User: Which surface of the target does this binder cover? The target is a YdhG-like domain-containing protein from Gordonia amarae.

Target sequence: MGNRRTVADPEASVDDFLSTVGEQRRTESRALIATMNEITGEPAVMWGSAIIGFGVDDSGESAWPLLAFSPRKTKISLYITSDAGSLTPQLDAIGKYTIGKGCIYLNKLADVDSAALSELIARVYADKTTD

Starting binder, an 84-residue minibinder: NKEEIEEIIEIIRILIKFLRRMRAPVSKLIEIVQKLEDKAKEEGDSEGAFLLLRIIIALKRIRRSLKRFEKFLEKALKKVEAQQ

Predicted starting complex, target first:
């Protein structure tokens, strides 16, 4: 997980949060919400003050979303990486990104191919849902 | 009345049992489709493999919904029984 103090806040409004970000990030966030909702069937839920998450993985010591992202001023944090390393071909296909601790960073959604990103997200979700 | 409440409890128990029994067939379907996806990847059929991945995801969502509904009914049953 990228933030150890982050907890789900189902009472917080995602729309209210998105009203505080810039127009580009709002548009990008709505596209990511649509994609992650379509893949997971889960509603968007605020986690902490700035993370939008989908589903819950409570297999560890603390709960964390199955998929998540955070729109930031200079980048988008995508919390979709796997430790298995099996996602290298899918990552190679998306476009321009950088690797962070437990996440990847995009400067903007226009830097990646939307179909390739959707395929990567679908694979991460399937790998995380093993029951 | 007491008889009506007991009938509702019995119906809830039947539904819980049905939902539990549905999980195994769905898990078996997931297993089968995973083998088909593996074969499609082996054969270089990227479009087929992606379609099968989406089917796997749909089945996993169905299985999760069955589990969520079972847990909801278990909570409801405990609440009704505690009021008796």
């Amino acid at each position: 997980m990228g933030n150890r103090r982050t907890v789900a806040d189902p009472e917080a409004s995602v729309d209210d949060f998105l009203s505080t970000v810039g127009e580009q990030r709002r548009t990008e966030s709505r596209a990511l919400i649509a994609t992650m909702n379509e893949i997971t069937g889960e509603p968007a839920v605020m986690w902490g003050s700035a993370i939008i998450g989908f589903g819950v993985d409570d297999s560890g010591e603390s709960a964390w979303p199955l998929l998540a992202f955070s729109p930031r001023k200079t980048k988008i944090s995508l919390y979709i990486t796997s430790d298995a390393g099996s996602l290298t071909p899918q990552l190679d296909a998306i476009g321009k990104y950088t690797i962070g601790k437990g996440c990847i960073y995009l400067n903007k959604l226009a830097d990646v191919d939307s179909a390739a990103l959707s395929e990567l997200i679908a694979r991460v979700y399937a790998d995380k849902t093993t029951d | 009345n007491k008889e009506e409440i007991e009938e509702i409890i019995e119906i809830i128990r039947i539904l819980i049992k049905f939902l539990r029994r549905m999980r195994a067939p769905v898990s078996k379907l997931i297993e089968i489709v995973q083998k088909l996806e593996d074969k499609a990847k082996e054969e270089g059929d990227s479009e087929g493999a992606f379609l099968l991945l989406r089917i796997i995801i749909a089945l996993k969502r169905i299985r999760r919904s069955l589990k969520r509904f079972e847990k909801f009914l278990e909570k409801a049953l405990k609440k009704v029984e505690a009021q008796q």

Expert: The site centers on the target's C-terminal helix, Ser118 to Thr129, and its tail, Thr130 and Asp131. Alongside lie Asn37 to Glu42, where another helix runs into a loop, plus Val56 and Leu66. All structures and outcomes here are computed, and none is measured.

User: Every substitution is in the binder. How does a mutant with E37M, F50A, L53F and R63L fare?

Expert: The starting design has no reliable placement on the target, so the old residues have no assignable partners. The mutant is predicted to bind worse. It has no reliable placement either, leaving no contacts to explain why, and the start remains the best design so far.

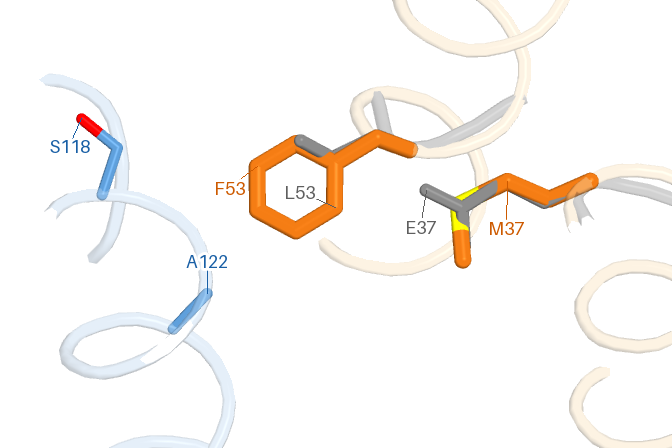
L53F and E37M near target Ser118 and Ala122, with old side chains gray, new ones orange and target residues blue, as in every close-up. Each close-up shows one of several predicted models, with close polar atoms joined by dashes; the text counts only contacts that most of the models share.

User: What about K60L alone?

Expert: Lys60, in the binder's second helix, likewise has no defined partner. The substitution is predicted to be advantageous and is kept. The binder now adopts a definite pose, with Leu60 against target Ala126 and Thr129. Their methyl groups probably suit a nonpolar neighbor better than a charged lysine.

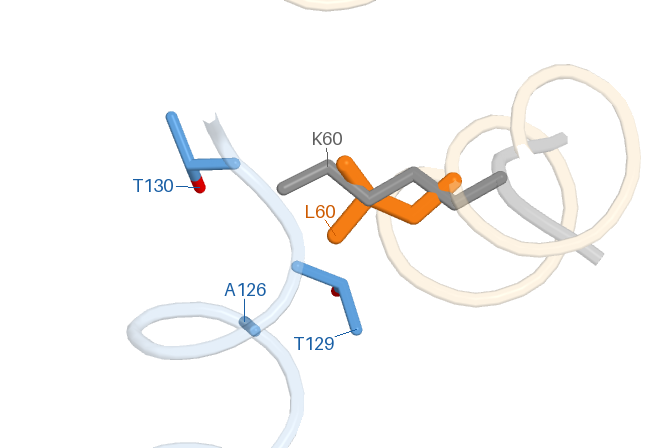
K60L with target Ala126, Thr129 and Thr130.

User: Building on that, what do I8L, F50A, R54A and R63K do?

Expert: Ile8 makes no lasting target contact. Phe50 grazes target Glu119, Arg54 grazes target Glu38, and Arg63 hydrogen-bonds to the backbone of target Thr129 and Thr130. The combination is predicted to be very damaging, and the pose becomes uncertain. Disturbing Arg63's bonds may contribute, but no substitution can be singled out.

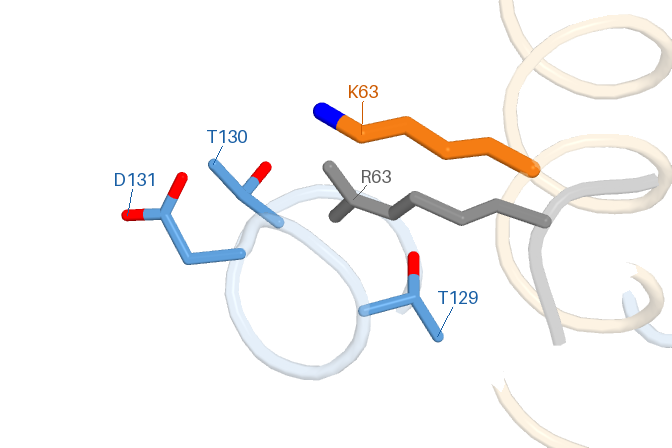
R63K with target Thr129, Thr130 and Asp131.

User: And L53E with I57F?

Expert: Leu53 rests on target Ala122 and Arg123, and Ile57 on target Ala122 and Tyr125. This mutant is predicted to bind far worse, with no dependable pose. Glutamate may bring an unwelcome charge near target Glu119, or phenylalanine may crowd position 57.

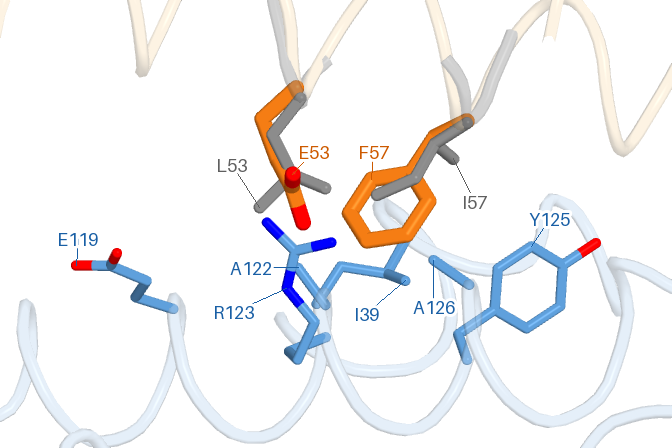
I57F and L53E with target Ile39, Glu119, Ala122, Arg123, Tyr125 and Ala126.

User: How about Q34M, E37M, L53A and R63Y?

Expert: In the binder's first helix, Gln34 brushes target Thr130 and Glu37 forms a salt bridge with target Arg123. Leu53 and Arg63 sit as before. The set is predicted to be tolerated, with no real change, and is not carried forward.

The binder shifts. Met34 meets target Arg123, Met37 meets target Glu119, and Ala53 only skims that glutamate. Tyr63 lies on target Thr130 and hydrogen-bonds to the backbone of target Asp131. Binder Asp38, Lys41 and Arg54 gain salt bridges to target Arg123, Glu119 and Glu38, respectively, perhaps offsetting losses such as Ile57's packing.

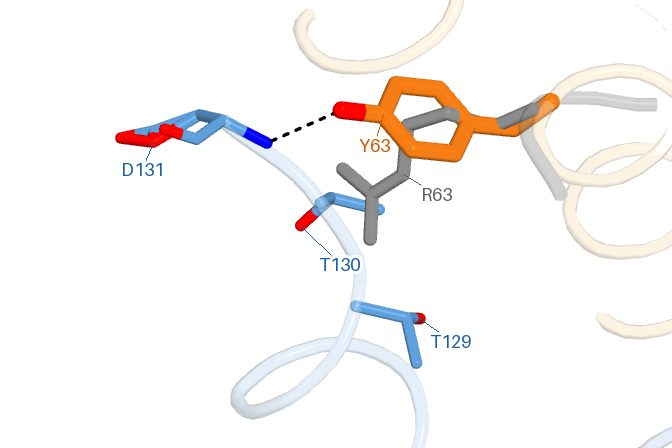
R63Y with target Thr129, Thr130 and Asp131.

User: What happens with Q34I, K41T, L53I and R54W?

Expert: Gln34 and Arg54 touch the target only lightly, Leu53 covers target Ala122 and Arg123, and binder Lys41 sits near the like charge of that arginine. The prediction is for much worse binding, without a settled pose. Isoleucine and threonine branch close to the backbone and suit helices less well, which might outweigh any relief from repulsion.

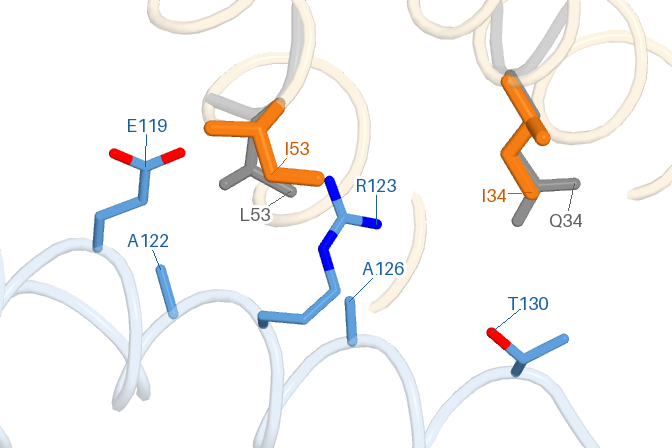
L53I and Q34I with target Glu119, Ala122, Arg123, Ala126 and Thr130.

User: Does L15D make a difference?

Expert: Leu15, in the first helix, has no regular partner on the target. The substitution is predicted to be damaging. Asp15 has no partner either, so the contacts offer no explanation. Replacing a nonpolar side chain with a charge may disturb the binder's own fold.

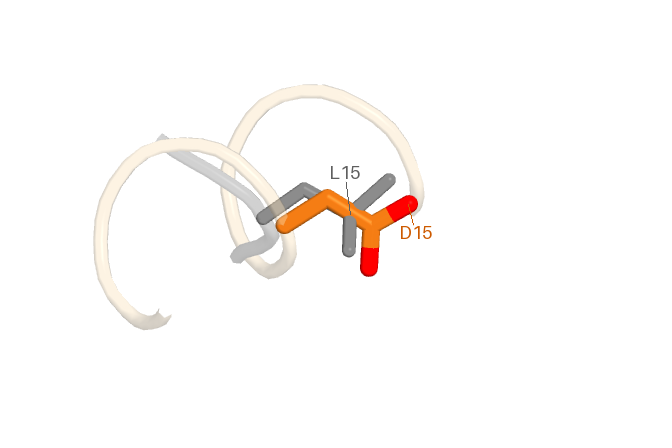
L15D, with no target residue close enough to draw.

User: What of R21E, I32E, E37N and L60F?

Expert: Arg21 and Ile32 are off the interface, binder Glu37 pairs with target Arg123, and Leu60 sits on target Ala126 and Thr129. Together these substitutions are predicted to be severely damaging. No clear pose remains. A ring may be too bulky at 60, though the lost salt bridge or the new charges could also matter.

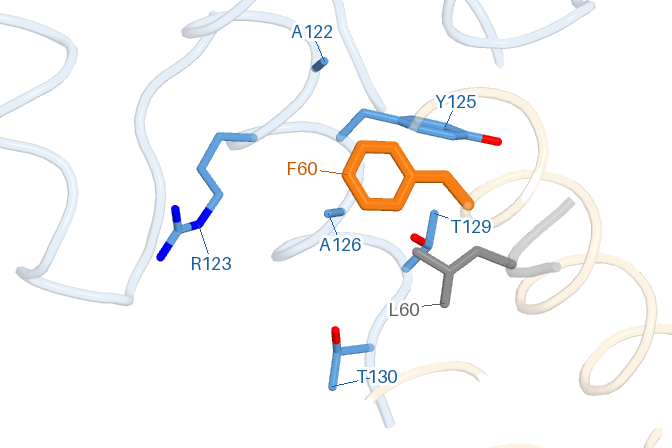
L60F with target Ala122, Arg123, Tyr125, Ala126, Thr129 and Thr130.

User: And L60I by itself?

Expert: This replaces the leucine on target Ala126 and Thr129 with its isomer. The mutant is predicted to bind worse, and its placement becomes unreliable. Since size and nonpolar character are preserved, the position seems sensitive to shape: leucine branches farther from the backbone and may fit more easily.

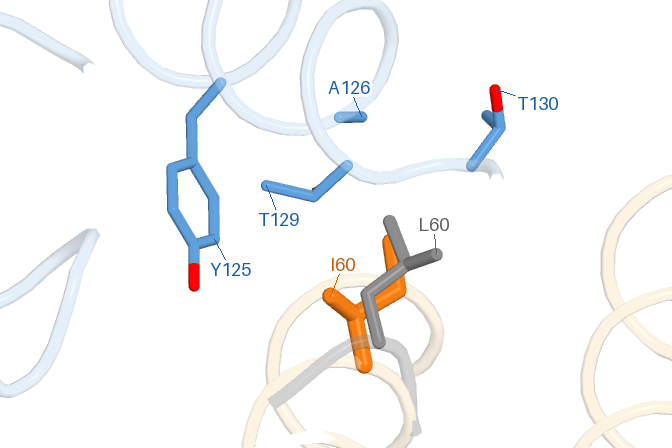
L60I with target Tyr125, Ala126, Thr129 and Thr130.

User: How do E37G, L60Y, R61Q and R63Y work out?

Expert: Binder Glu37, Leu60 and Arg63 have the partners already described. Arg61 hydrogen-bonds to the backbone of target Glu38 and lies against target Thr40 and Tyr125. Predicted binding is far worse, and the pose is unresolved. Several anchors change at once, and glycine can loosen a helix. Tyr63 appears in the tolerated mutant too, so it is a less obvious suspect.

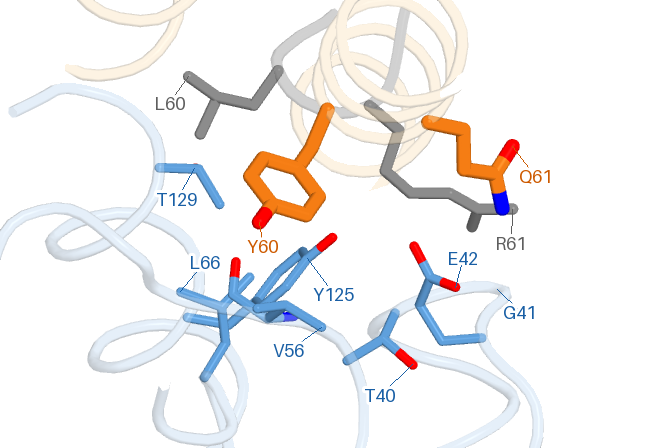
L60Y and R61Q with target Thr40, Gly41, Glu42, Val56, Tyr125 and Thr129.

User: What about I57A, R63K, R64T and K71G?

Expert: Ile57 lies on target Ala122 and Tyr125, and Arg63 holds the target's backbone near its tail. Arg64 hydrogen-bonds to the backbone of target Val56 and leans on target Thr129, while Lys71 has no stable partner. This set is predicted to be highly damaging, leaving no trustworthy pose. The shorter side chains may fail to reach across the interface, but their individual effects are unknown.

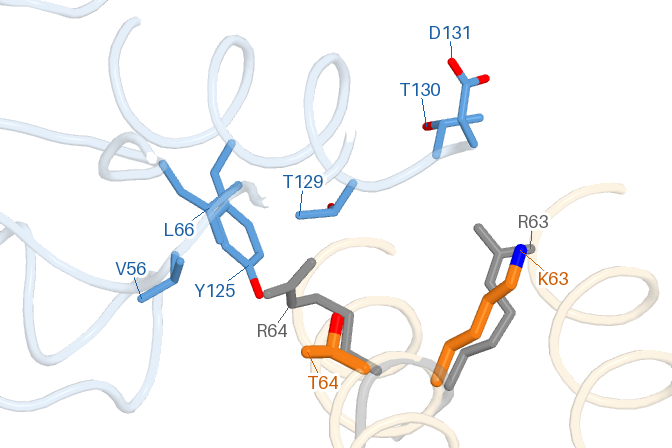
R64T and R63K with target Val56, Leu66, Tyr125, Thr129, Thr130 and Asp131.

User: What does L53F do alone?

Expert: In the best design so far, still the K60L mutant, Leu53 contacts target Ala122 and Arg123. The substitution is predicted to be strongly advantageous and is adopted. Phe53 spreads over target Ser118, Glu119 and Ala122, where small side chains probably leave room for a broad ring.

The pose shifts too. Binder Arg23 gains a salt bridge with target Asp131, and Gln34 settles on target Arg123. Binder Lys41 escapes that arginine's repulsion, but Glu37 loses its bridge to it and ends up near target Glu119, while Ile57 leaves target Ala122. L53F also appears in the first mutant, so its benefit apparently depends on the surrounding sequence.

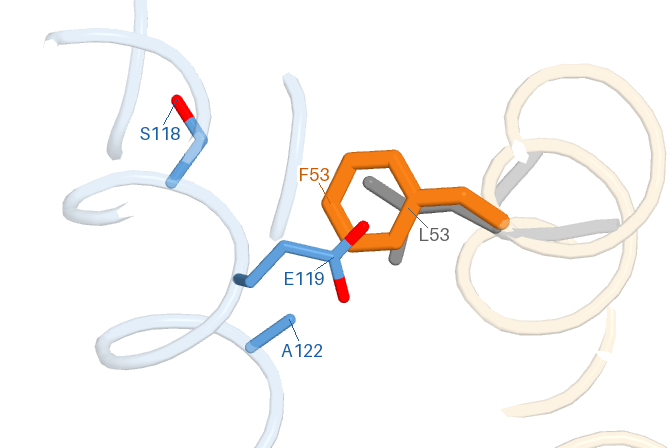
L53F with target Ser118, Glu119 and Ala122.

User: From there, what about R21E with E37H?

Expert: Arg21 has no steady target contact, and binder Glu37 faces the like charge of target Glu119. The pair is predicted to bind better, becoming the best design so far. His37 hydrogen-bonds to that glutamate and rests against it, and binder Lys41 also closes in on it. Trading repulsion for a hydrogen bond is a plausible cause, though Glu21, still off the interface, could contribute.

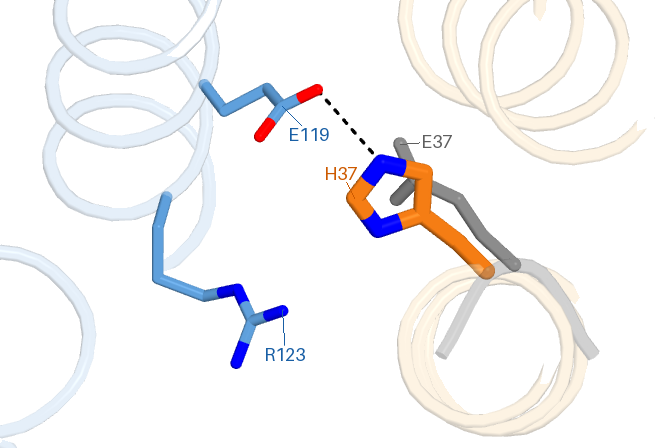
E37H with target Glu119 and Arg123.

User: And R63K as a single substitution?

Expert: Arg63 now hydrogen-bonds to target Thr129 and the backbone of target Ala126. Despite preserving the charge, the substitution is predicted to be very damaging. Lys63 bonds to and lies against target Thr129 but misses Ala126. Binder Arg54 loses a salt bridge with target Glu38, while Arg64 gains contacts with target Gly41 and Glu42. Lysine's single amino group probably cannot span the acceptors that arginine's broad tip reaches.

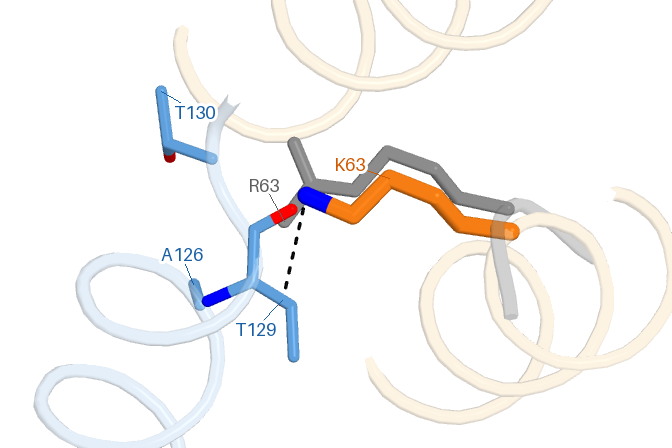
R63K with target Ala126, Thr129 and Thr130.

User: How does L60F with K67L fare?

Expert: In this pose Leu60 nestles against target Tyr125 and Ala126, and Lys67 just reaches target Asp131. The mutant is predicted to bind much worse and has no well-defined pose. That fits a tight space at 60, although removing a positive charge near the acidic tail may share the blame.

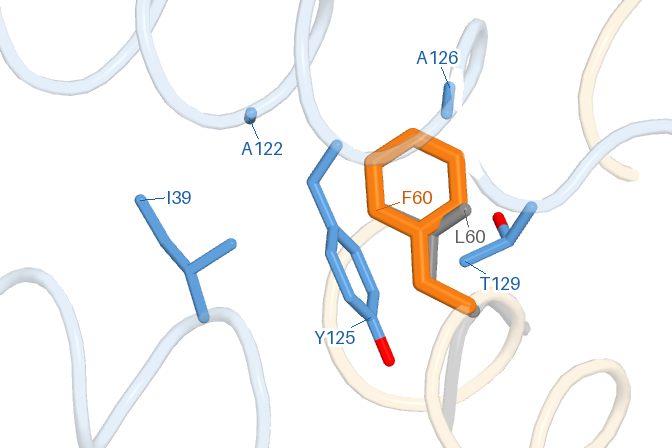
L60F with target Ile39, Ala122, Tyr125, Ala126 and Thr129.

User: What about L19A, Q34F, I56V and A76L?

Expert: Of the old residues, only Gln34 consistently touches the target, at Arg123. This combination is predicted to be advantageous, and all four substitutions are kept. Phe34 covers target Ala122 as well as Arg123, and binder Lys67 gains a salt bridge with target Asp131. Broader packing by the ring may explain the gain, but the other three, still without target contacts, could act through the fold.

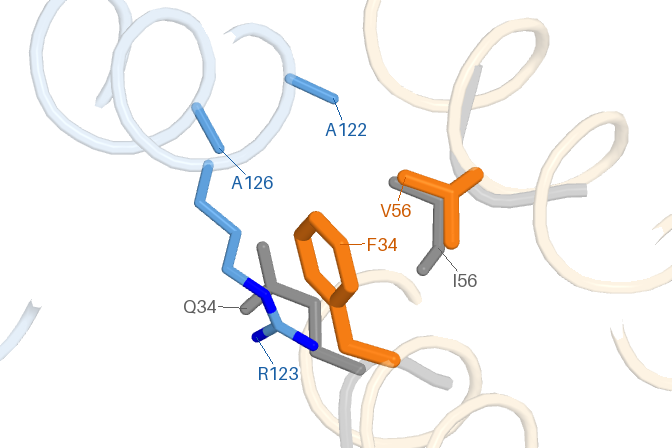
Q34F and I56V with target Ala122, Arg123 and Ala126.

User: And F18W, R23K, L29Q and R63K?

Expert: Phe18 and Leu29 are away from the interface. Arg23 pairs with target Asp131, and Arg63 engages target Ala126, Thr129 and Thr130. Far worse binding is predicted. Trp18 and Gln29 find no target partner, Lys23 hardly reaches the aspartate, and Lys63 again contacts only target Thr129. Binder Arg64 takes over from Arg68 in bridging to target Glu42. Given its effect alone, R63K probably accounts for much of the loss.

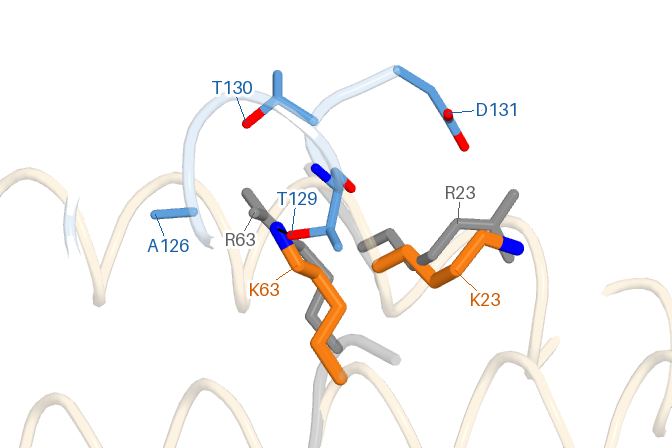
R63K and R23K with target Ala126, Thr129, Thr130 and Asp131.

User: Which design is best overall?

Expert: It carries L19A, R21E, Q34F, E37H, L53F, I56V, K60L and A76L. It is predicted to bind far better than the start, with a confidently modelled interface.

Final sequence: NKEEIEEIIEIIRILIKFAREMRAPVSKLIEIVFKLHDKAKEEGDSEGAFLLFRIVIALLRIRRSLKRFEKFLEKLLKKVEAQQ

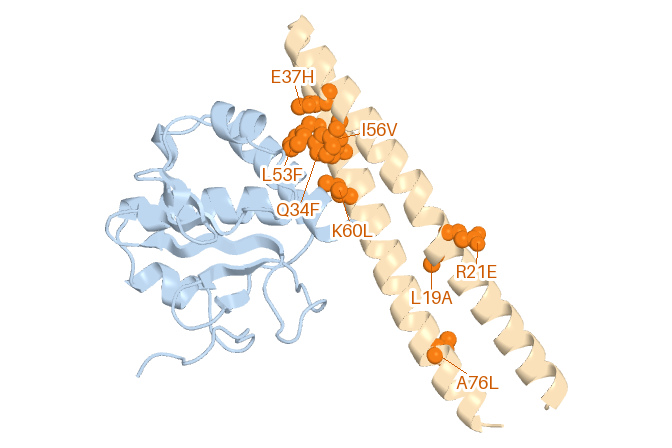
The final complex, with the target pale blue, the binder pale orange and side chains that differ from the start as orange spheres.

User: So what does this target want from a binder?

Expert: The predictions favor nonpolar side chains along the target's C-terminal helix: Leu60 on target Tyr125 and Ala126, Phe53 over target Ser118, Glu119 and Ala122, and Phe34 on target Ala122 and Arg123. The first two are supported by single substitutions. Binder Ile57 adds packing against target Glu38 and Ile39.

Around this core they favor complementary polar groups. Binder His37 and Lys41 meet target Glu119, Asp38 meets target Arg123, Arg23 and Lys67 meet target Asp131, and Arg68 meets target Glu42. Long hydrogen-bond donors reach the target's backbone: Arg61 at Asn37 and Glu38, Arg63 at Ala126, and Arg64 at Val56.

They disfavor lysine at binder position 63, lysine or isoleucine at 60, and aspartate at 15, even though that position lies off the interface. Aromatic rings at 60 and an acid facing target Glu119 also look best avoided, though that evidence comes only from combined substitutions.